# A two-helix minibinder against a bacterial rubrerythrin-domain protein

The starting design was a 63-residue minibinder that laid two helices against a largely helical surface of a bacterial rubrerythrin diiron-binding domain-containing protein.

Target sequence: MTTDNERESLAATFERHADEEGKILAEYRTLAEKMGDSDAGFLVDQILTEEEMHHLLLRTMAKWLRERPSGAGRTIPAQANRDELLRLTQTLRRHEQETINACRSLKAGLPGDDGDLLTTLLDAMALDSEKHHRLLQAVEGMLKP

Starting binder sequence: MTRVERIKLKVYELMLAAAEVWLANNPDASDEERGGFFSSLMQFQDQAFDVLDADDRRRRAAQ

A model of the two together, with the target as the first chain:
């Protein structure tokens, strides 16, 4: 069982890591400024934004540990609409599988190898569609009685 | 796009990645367990946005 003291100790640990992430942000800002509009600067800008997000999430995790959620969730649509939403969700899951199949078919028609740009993008799109398919399965679970 | 909007987009992306990790780690989860996890994930996202919005208000007030 986690006591109030243990939760506070964990929350403090997350806050310490958030402070460390905050120090790194200044270094990333300096690097991004020095690189300007270059291709490398674009990548550093993406990393900087993600590090700002990491900092935010660590602070939020500390807050989450201190606060005991009530368990209240977002509302689910009324029953009459749930059946229609479920059917649409199932249709979209099938479309995601079709997209995965299409990406595989397009990839098979390319002359490229593992390092080819188009092959890589099609692999990424297929992975994205697999993720959507799994998330829609979770949505179906929320809509079923 | 503002700084806050860019960070929110990254949060949205990470929430979806976290959902995928959880589903991969819990392949036998029930519909109730999946619904509970995703409800908690959305509540966490809402709290993160509240923290970010509060931080942004403080930054703007200090300028």
């Amino acid at each position: 069982m986690t006591t109030d003291n243990e939760r506070e100790s964990l929350a403090a640990t997350f806050e310490r890591h958030a402070d460390e992430e905050g120090k790194i942000l200044a270094e990333y800002r300096t690097l991004a400024e020095k690189m300007g509009d270059s291709d490398a600067g674009f990548l550093v800008d993406q990393i900087l934004t993600e590090e700002e997000m990491h900092h935010l999430l660590l602070r939020t995790m500390a807050k989450w540990l201190r606060e005991r959620p009530s368990g209240a969730g977002r509302t689910i649509p009324a029953q009459a609409n749930r059946d229609e939403l479920l059917r649409l969700t199932q249709t979209l899951r099938r479309h995601e599988q079709e997209t995965i199949n299409a990406c595989r078919s397009l990839k098979a028609g390319l002359p490229g190898d593992d390092g080819d740009l188009l092959t890589t993008l099609l692999d990424a799109m297929a992975l994205d569609s697999e993720k959507h398919h799994r998330l829609l399965q979770a949505v179906e679970g929320m809509l079923k009685p | 796009m503002t700084r806050v909007e860019r960070i929110k987009l990254k949060v949205y992306e990470l929430m979806l990645a976290a959902a995928e990790v959880w589903l991969a780690n819990n392949p036998d989860a029930s519909d109730e367990e999946r619904g509970g996890f995703f409800s908690s994930l959305m509540q966490f996202q809402d709290q993160a946005f509240d923290v970010l919005d509060a931080d942004d208000r403080r930054r703007r007030a200090a300028q």

On binder helix 1, Ile7, Val11 and Leu14 gathered around target Met53, while Arg3, Lys10 and Glu20 formed salt bridges with target Glu52, Glu50 and Arg134, respectively. On helix 2, Phe44 lay against target Leu57, Thr60, Met61 and Trp64, and binder Ala48, Val51 and Leu52 covered target Leu56. Binder Asp46 and Asp55 paired with target Arg74 and Arg59.

All structures and binding outcomes described here came from computation, and none was measured. At each step, a script introduced mutations into the best design so far, termed the parent, and the variant was compared with it. Mutations always refer to the binder.

## The surface from target Met53 to Trp64

Step 1 introduced V11I/A19Y/A48E, and predicted affinity fell. The variant could not be placed reliably on the target. In the parent, binder Val11 touched target Met53, and binder Ala48 sat against target Leu56 and Thr60. A glutamate there may have pushed charge into a tight, largely nonpolar space, although the other two mutations also added bulk.

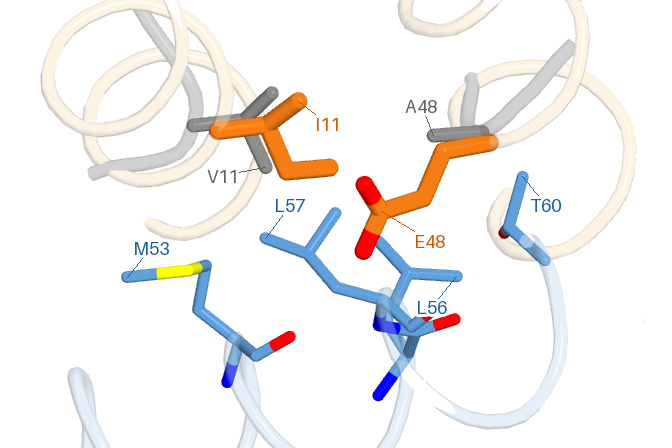
A48E and V11I overlaid on the parent's pose, with old side chains in gray, new ones in orange, and target Met53, Leu56, Leu57 and Thr60 in blue. In every panel, a dashed line is a polar contact in that particular model; only those that persist from model to model count as bonds in the text.

With I7K/L23M/D46Y in step 2, predicted affinity fell sharply, and no dependable model of the complex emerged. Binder Ile7 had rested on target Glu52 and Met53, and binder Asp46 had paired with target Arg74. Replacing a branched hydrophobic side chain with a charged one, or removing the acid, could each have contributed.

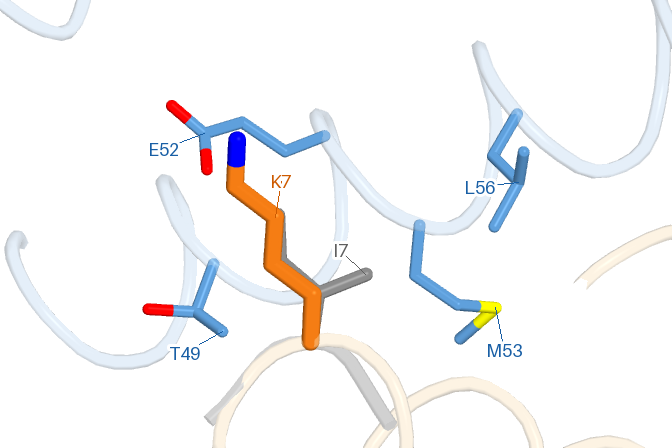
I7K overlaid on the parent's pose, beside target Thr49, Glu52, Met53 and Leu56.

Step 3, I7D/L23H/F44L, brought a large fall in predicted affinity. The binding mode was uncertain, but the parent suggested two liabilities. Aspartate at binder position 7 would approach the like-charged target Glu52, and leucine would fill less of the space that binder Phe44 had occupied beside target Met61 and Trp64.

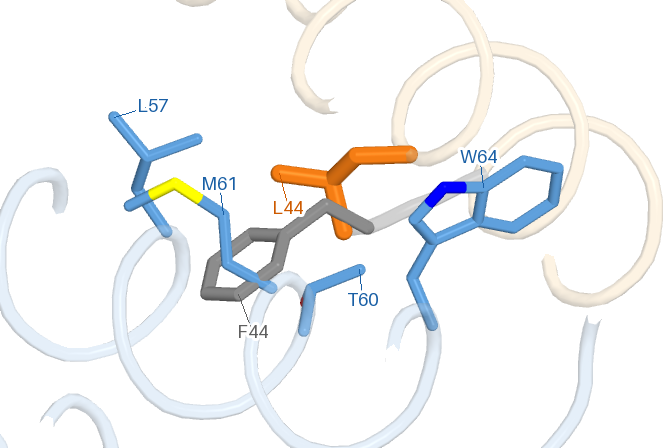
F44L with target Leu57, Thr60, Met61 and Trp64.

Step 4 tested Q47R/A48L, which lowered predicted affinity and yielded no trustworthy placement. Binder Gln47 had lain against target Thr60 and Lys63, so arginine may have been repelled by the lysine. Leucine may also have crowded the site that held binder Ala48.

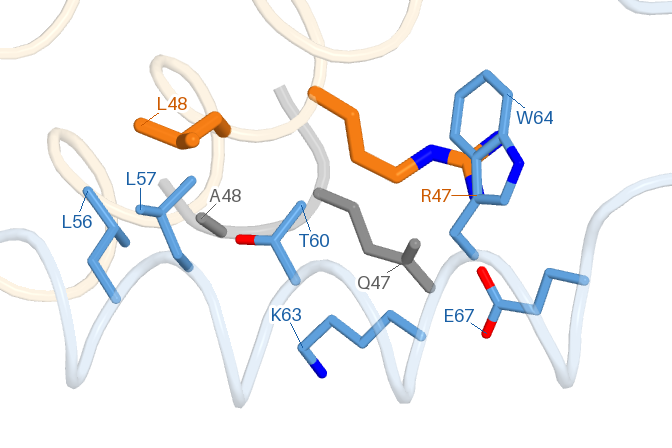
Q47R and A48L with target Leu56, Leu57, Thr60, Lys63, Trp64 and Glu67.

After F38V/Q47E/V51M in step 5, predicted affinity rose, and this variant became the parent. Binder Glu47 formed a salt bridge with target Lys63 and contacted target Trp64 and Pro69. Where valine had reached only target Leu56, the longer binder Met51 also reached target Arg59, Thr60 and Lys63. Binder Val38 touched target Ala138 as well as Met142. Elsewhere, binder Asp31 gained a salt bridge with target Lys144, while some helix 1 contacts lapsed. Better charge pairing and broader packing probably helped, but no mutation was tested alone.

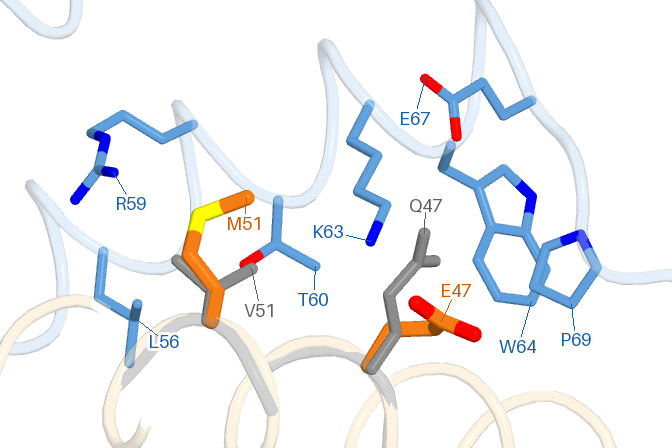
Q47E and V51M with target Leu56, Arg59, Thr60, Lys63, Trp64, Glu67 and Pro69.

## The charged rim and the adjoining hydrophobic patch

In step 6, R6T/E20I/D55W reduced predicted affinity. Binder Ile20 lay against target Lys131, Arg134 and Leu135, and binder Trp55 against target His55, Leu56 and Arg59, but the salt bridges to both arginines were gone. Nonpolar contact apparently did not compensate, even with new polar bonds from binder Arg3 to target Asp45 and Thr49.

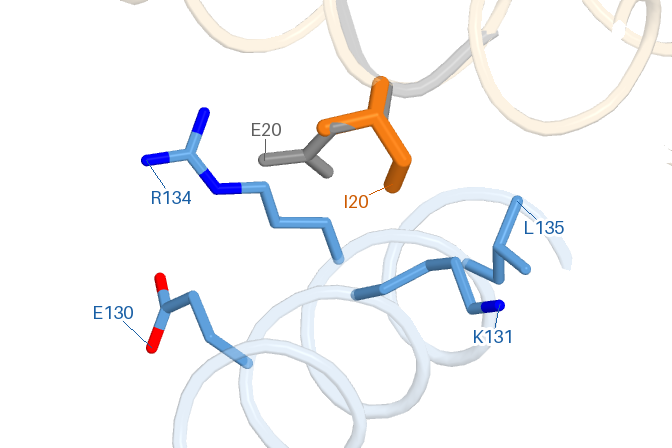
E20I with target Glu130, Lys131, Arg134 and Leu135.

Step 7 combined D31P/S39N/M51V, and predicted affinity declined. Restoring valine shrank the reach of binder position 51 to target Leu56 alone, and binder Pro31 could not keep the salt bridge to target Lys144. Binder Asn39 only grazed target Arg74. The result was consistent with the loss of interactions gained in step 5.

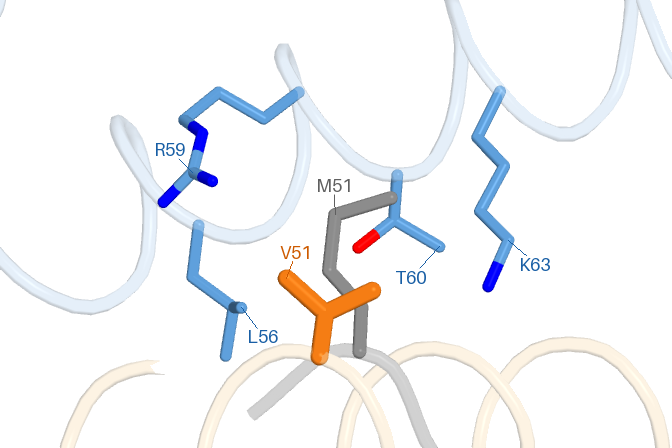
M51V with target Leu56, Arg59, Thr60 and Lys63.

The mutations of step 8, L16W/S39M/F44Q, sent predicted affinity steeply down and left the complex poorly defined. Binder Leu16 and Ser39 had made only marginal contact, whereas Phe44 had occupied the hydrophobic patch by target Trp64. Exchanging its ring for a polar amide was a plausible cause, in keeping with step 3.

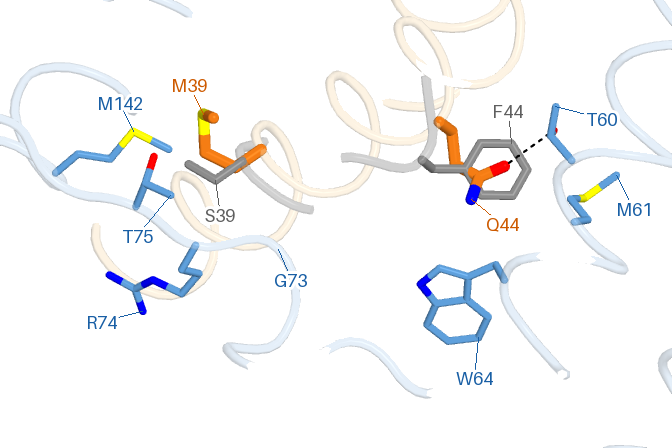
F44Q and S39M with target Thr60, Met61, Trp64, Gly73, Arg74, Thr75 and Met142.

For V11Y/A24E/M42Q, in step 9, predicted affinity fell. Binder Tyr11 met the same target residues as valine, Met53 and Leu57. Binder Glu24 only brushed target Arg134, forming no salt bridge where alanine had fitted closely, and binder Gln42 made no lasting contact. Small gains and losses elsewhere offered no clear explanation.

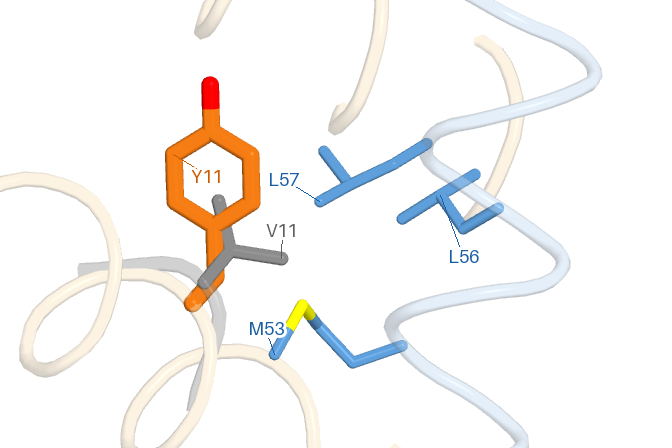
V11Y with target Met53, Leu56 and Leu57.

Step 10 made K10M/E20F/D46E, with a resulting fall in predicted affinity. Binder Met10 stayed against target Thr49 and Met53 but lacked lysine's hydrogen bond to target Gln46 and salt bridge to target Glu50. Binder Phe20 gave up the salt bridge to target Arg134, and binder Glu46, although still acidic, scarcely met target Arg74. Each mutation thus removed a charge pair, which probably accounted for the fall.

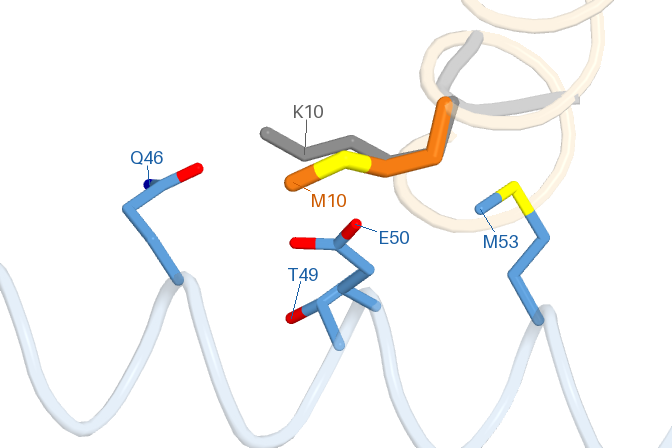
K10M with target Gln46, Thr49, Glu50 and Met53.

With R3K/M15Y/D46N in step 11, predicted affinity dropped markedly, and the variant's position on the target was unresolved. Neutral asparagine could not reproduce the salt bridge to target Arg74, and lysine may have paired less well than binder Arg3 with target Glu52. The effect of tyrosine near target Leu57 remained unknown.

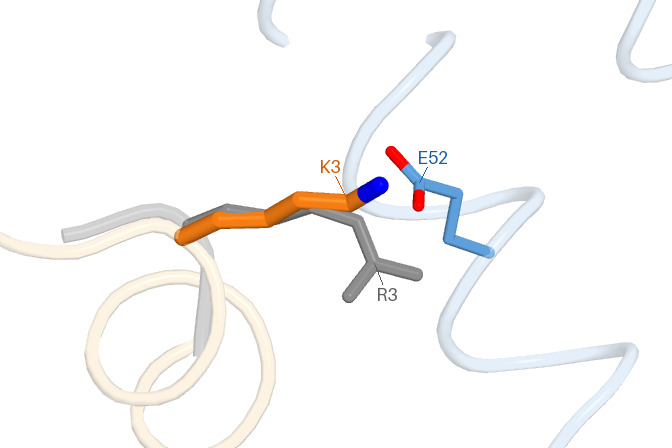
R3K overlaid on the parent's pose, beside target Glu52.

## Binder helix 2 around target Trp64

Step 12 introduced V21L/S40M, and predicted affinity rose, so both mutations were carried forward. Binder Ser40 had hardly reached target Trp64, whereas Met40 settled against it. The flexible, sulfur-containing side chain of methionine generally suits an aromatic ring, making this the likelier source of the gain. Binder position 21 had no persistent target contact before or after, although leucine could have helped by favoring the helix.

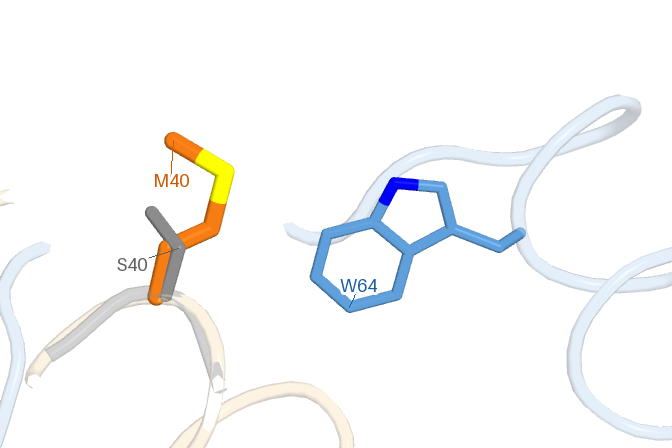
S40M with target Trp64.

In step 13, E47I/A48L caused a large fall in predicted affinity. Binder Ile47 still touched target Lys63, Trp64 and Pro69 but could form no salt bridge. Binder Leu48 extended to target Leu57, while binder Met51 lost target Leu56 and binder Asp55 lost its pairing with target Arg59. Extra bulk at position 48 may have displaced these neighbors, a reading compatible with steps 1 and 4.

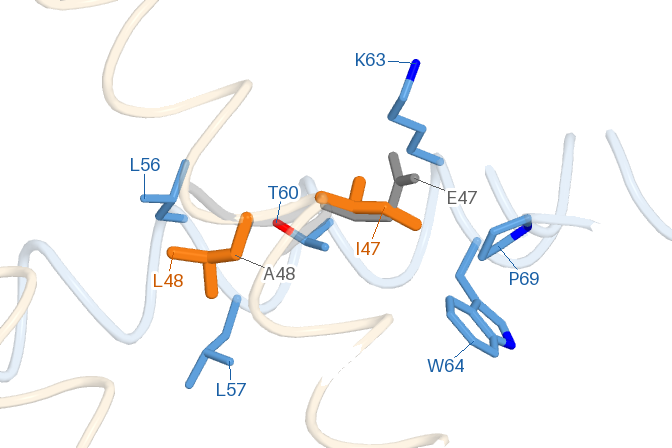
E47I and A48L with target Leu56, Leu57, Thr60, Lys63, Trp64 and Pro69.

## Binder helix 1 around target Glu50 and Met53

Step 14 applied K10L/M15I/D31Q, and predicted affinity fell substantially. Binder Leu10 remained against target Thr49, Glu50 and Met53 without the polar bonds of lysine. Binder Gln31 lacked the salt bridge to target Lys144, and binder Ile15 lost a faint contact with target Leu57. New bonds from binder Arg6 to target Asp45 and Thr49 seemed insufficient to offset these losses.

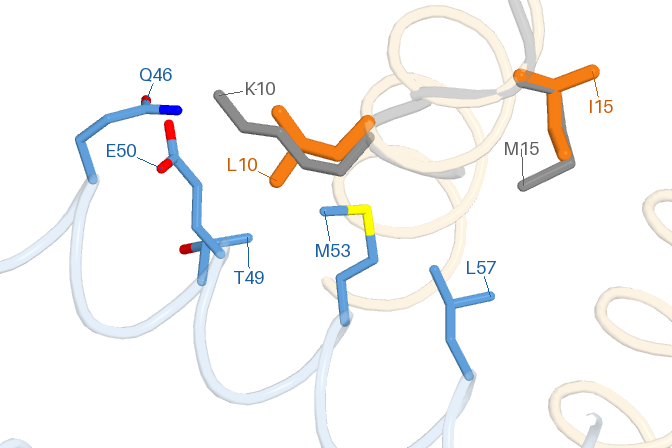
K10L and M15I with target Gln46, Thr49, Glu50, Met53 and Leu57.

Step 15, V4A/R6A/L14I, raised predicted affinity, and the variant replaced the parent. Binder Ile14 contacted target Leu57 as well as Met53, whereas leucine had reached only Met53. Neither new alanine made appreciable contact, but binder Arg3 gained a salt bridge to target Asp45 and a hydrogen bond to target Thr49. The same bonds had appeared in step 6, which also removed binder Arg6, suggesting that the two arginines competed for this site. Either this rearrangement or the fit of isoleucine could have contributed.

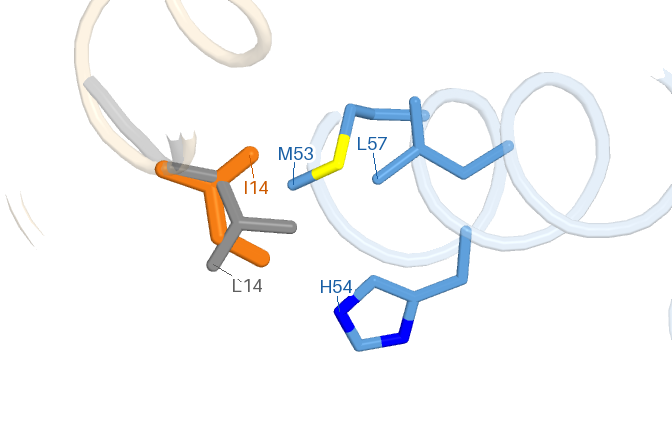
L14I with target Met53, His54 and Leu57.

After R3E/K10R/G35V in step 16, predicted affinity fell far below that of the parent. Binder Glu3 held none of arginine's contacts, as expected for an acid facing target Asp45 and Glu52. Binder Arg10 kept the salt bridge to target Glu50 but, like methionine and leucine before it, lost the hydrogen bond to target Gln46. Binder Val35 leaned on target Met142, while binder Val38 lost target Ala138. The charge reversal was a likely contributor, though it was not isolated.

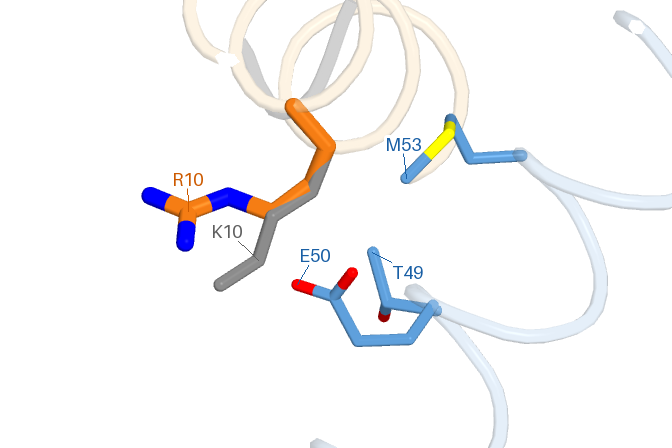
K10R with target Thr49, Glu50 and Met53, with the parent overlaid on the variant's pose.

## The interface as a whole

The best design came from step 15 and carried V4A/R6A/L14I/V21L/F38V/S40M/Q47E/V51M. Its predicted affinity was far above that of the starting design, and its interface was modelled with confidence.

Final binder sequence: MTRAEAIKLKVYEIMLAAAELWLANNPDASDEERGGFVSMLMQFQDEAFDMLDADDRRRRAAQ

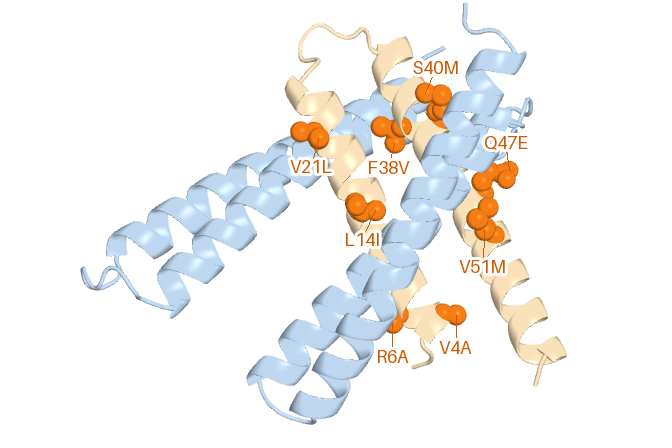
The whole final complex, with the target in pale blue, the binder in pale orange, and side chains that differ from the start as orange spheres.

Because mutations were always made in groups, preferences at single positions remained inferences. At the center, the predictions favored fitted hydrophobic side chains: binder Ile7, Val11 and Ile14 around target Met53, aromatic Phe44 and flexible Met40 of the binder against target Trp64, and a small binder Ala48 beside a long Met51 over target Leu56 and Thr60.

Around this center, they favored complementary charges. Binder Arg3 and Lys10 served the acidic stretch of target Asp45, Glu50 and Glu52, with lysine also bonding to target Gln46. Binder Glu20, Asp31, Asp46, Glu47 and Asp55 paired with target Arg134, Lys144, Arg74, Lys63 and Arg59, respectively. The predictions disfavored designs that put charge at binder position 7, enlarged positions 11 or 48, removed the ring at position 44, or traded salt bridges for nonpolar contact. Even the charge-preserving R3K, K10R and D46E appeared only in variants of lower predicted affinity, suggesting that this target called for the appropriate length and shape of side chain as well as the matching charge.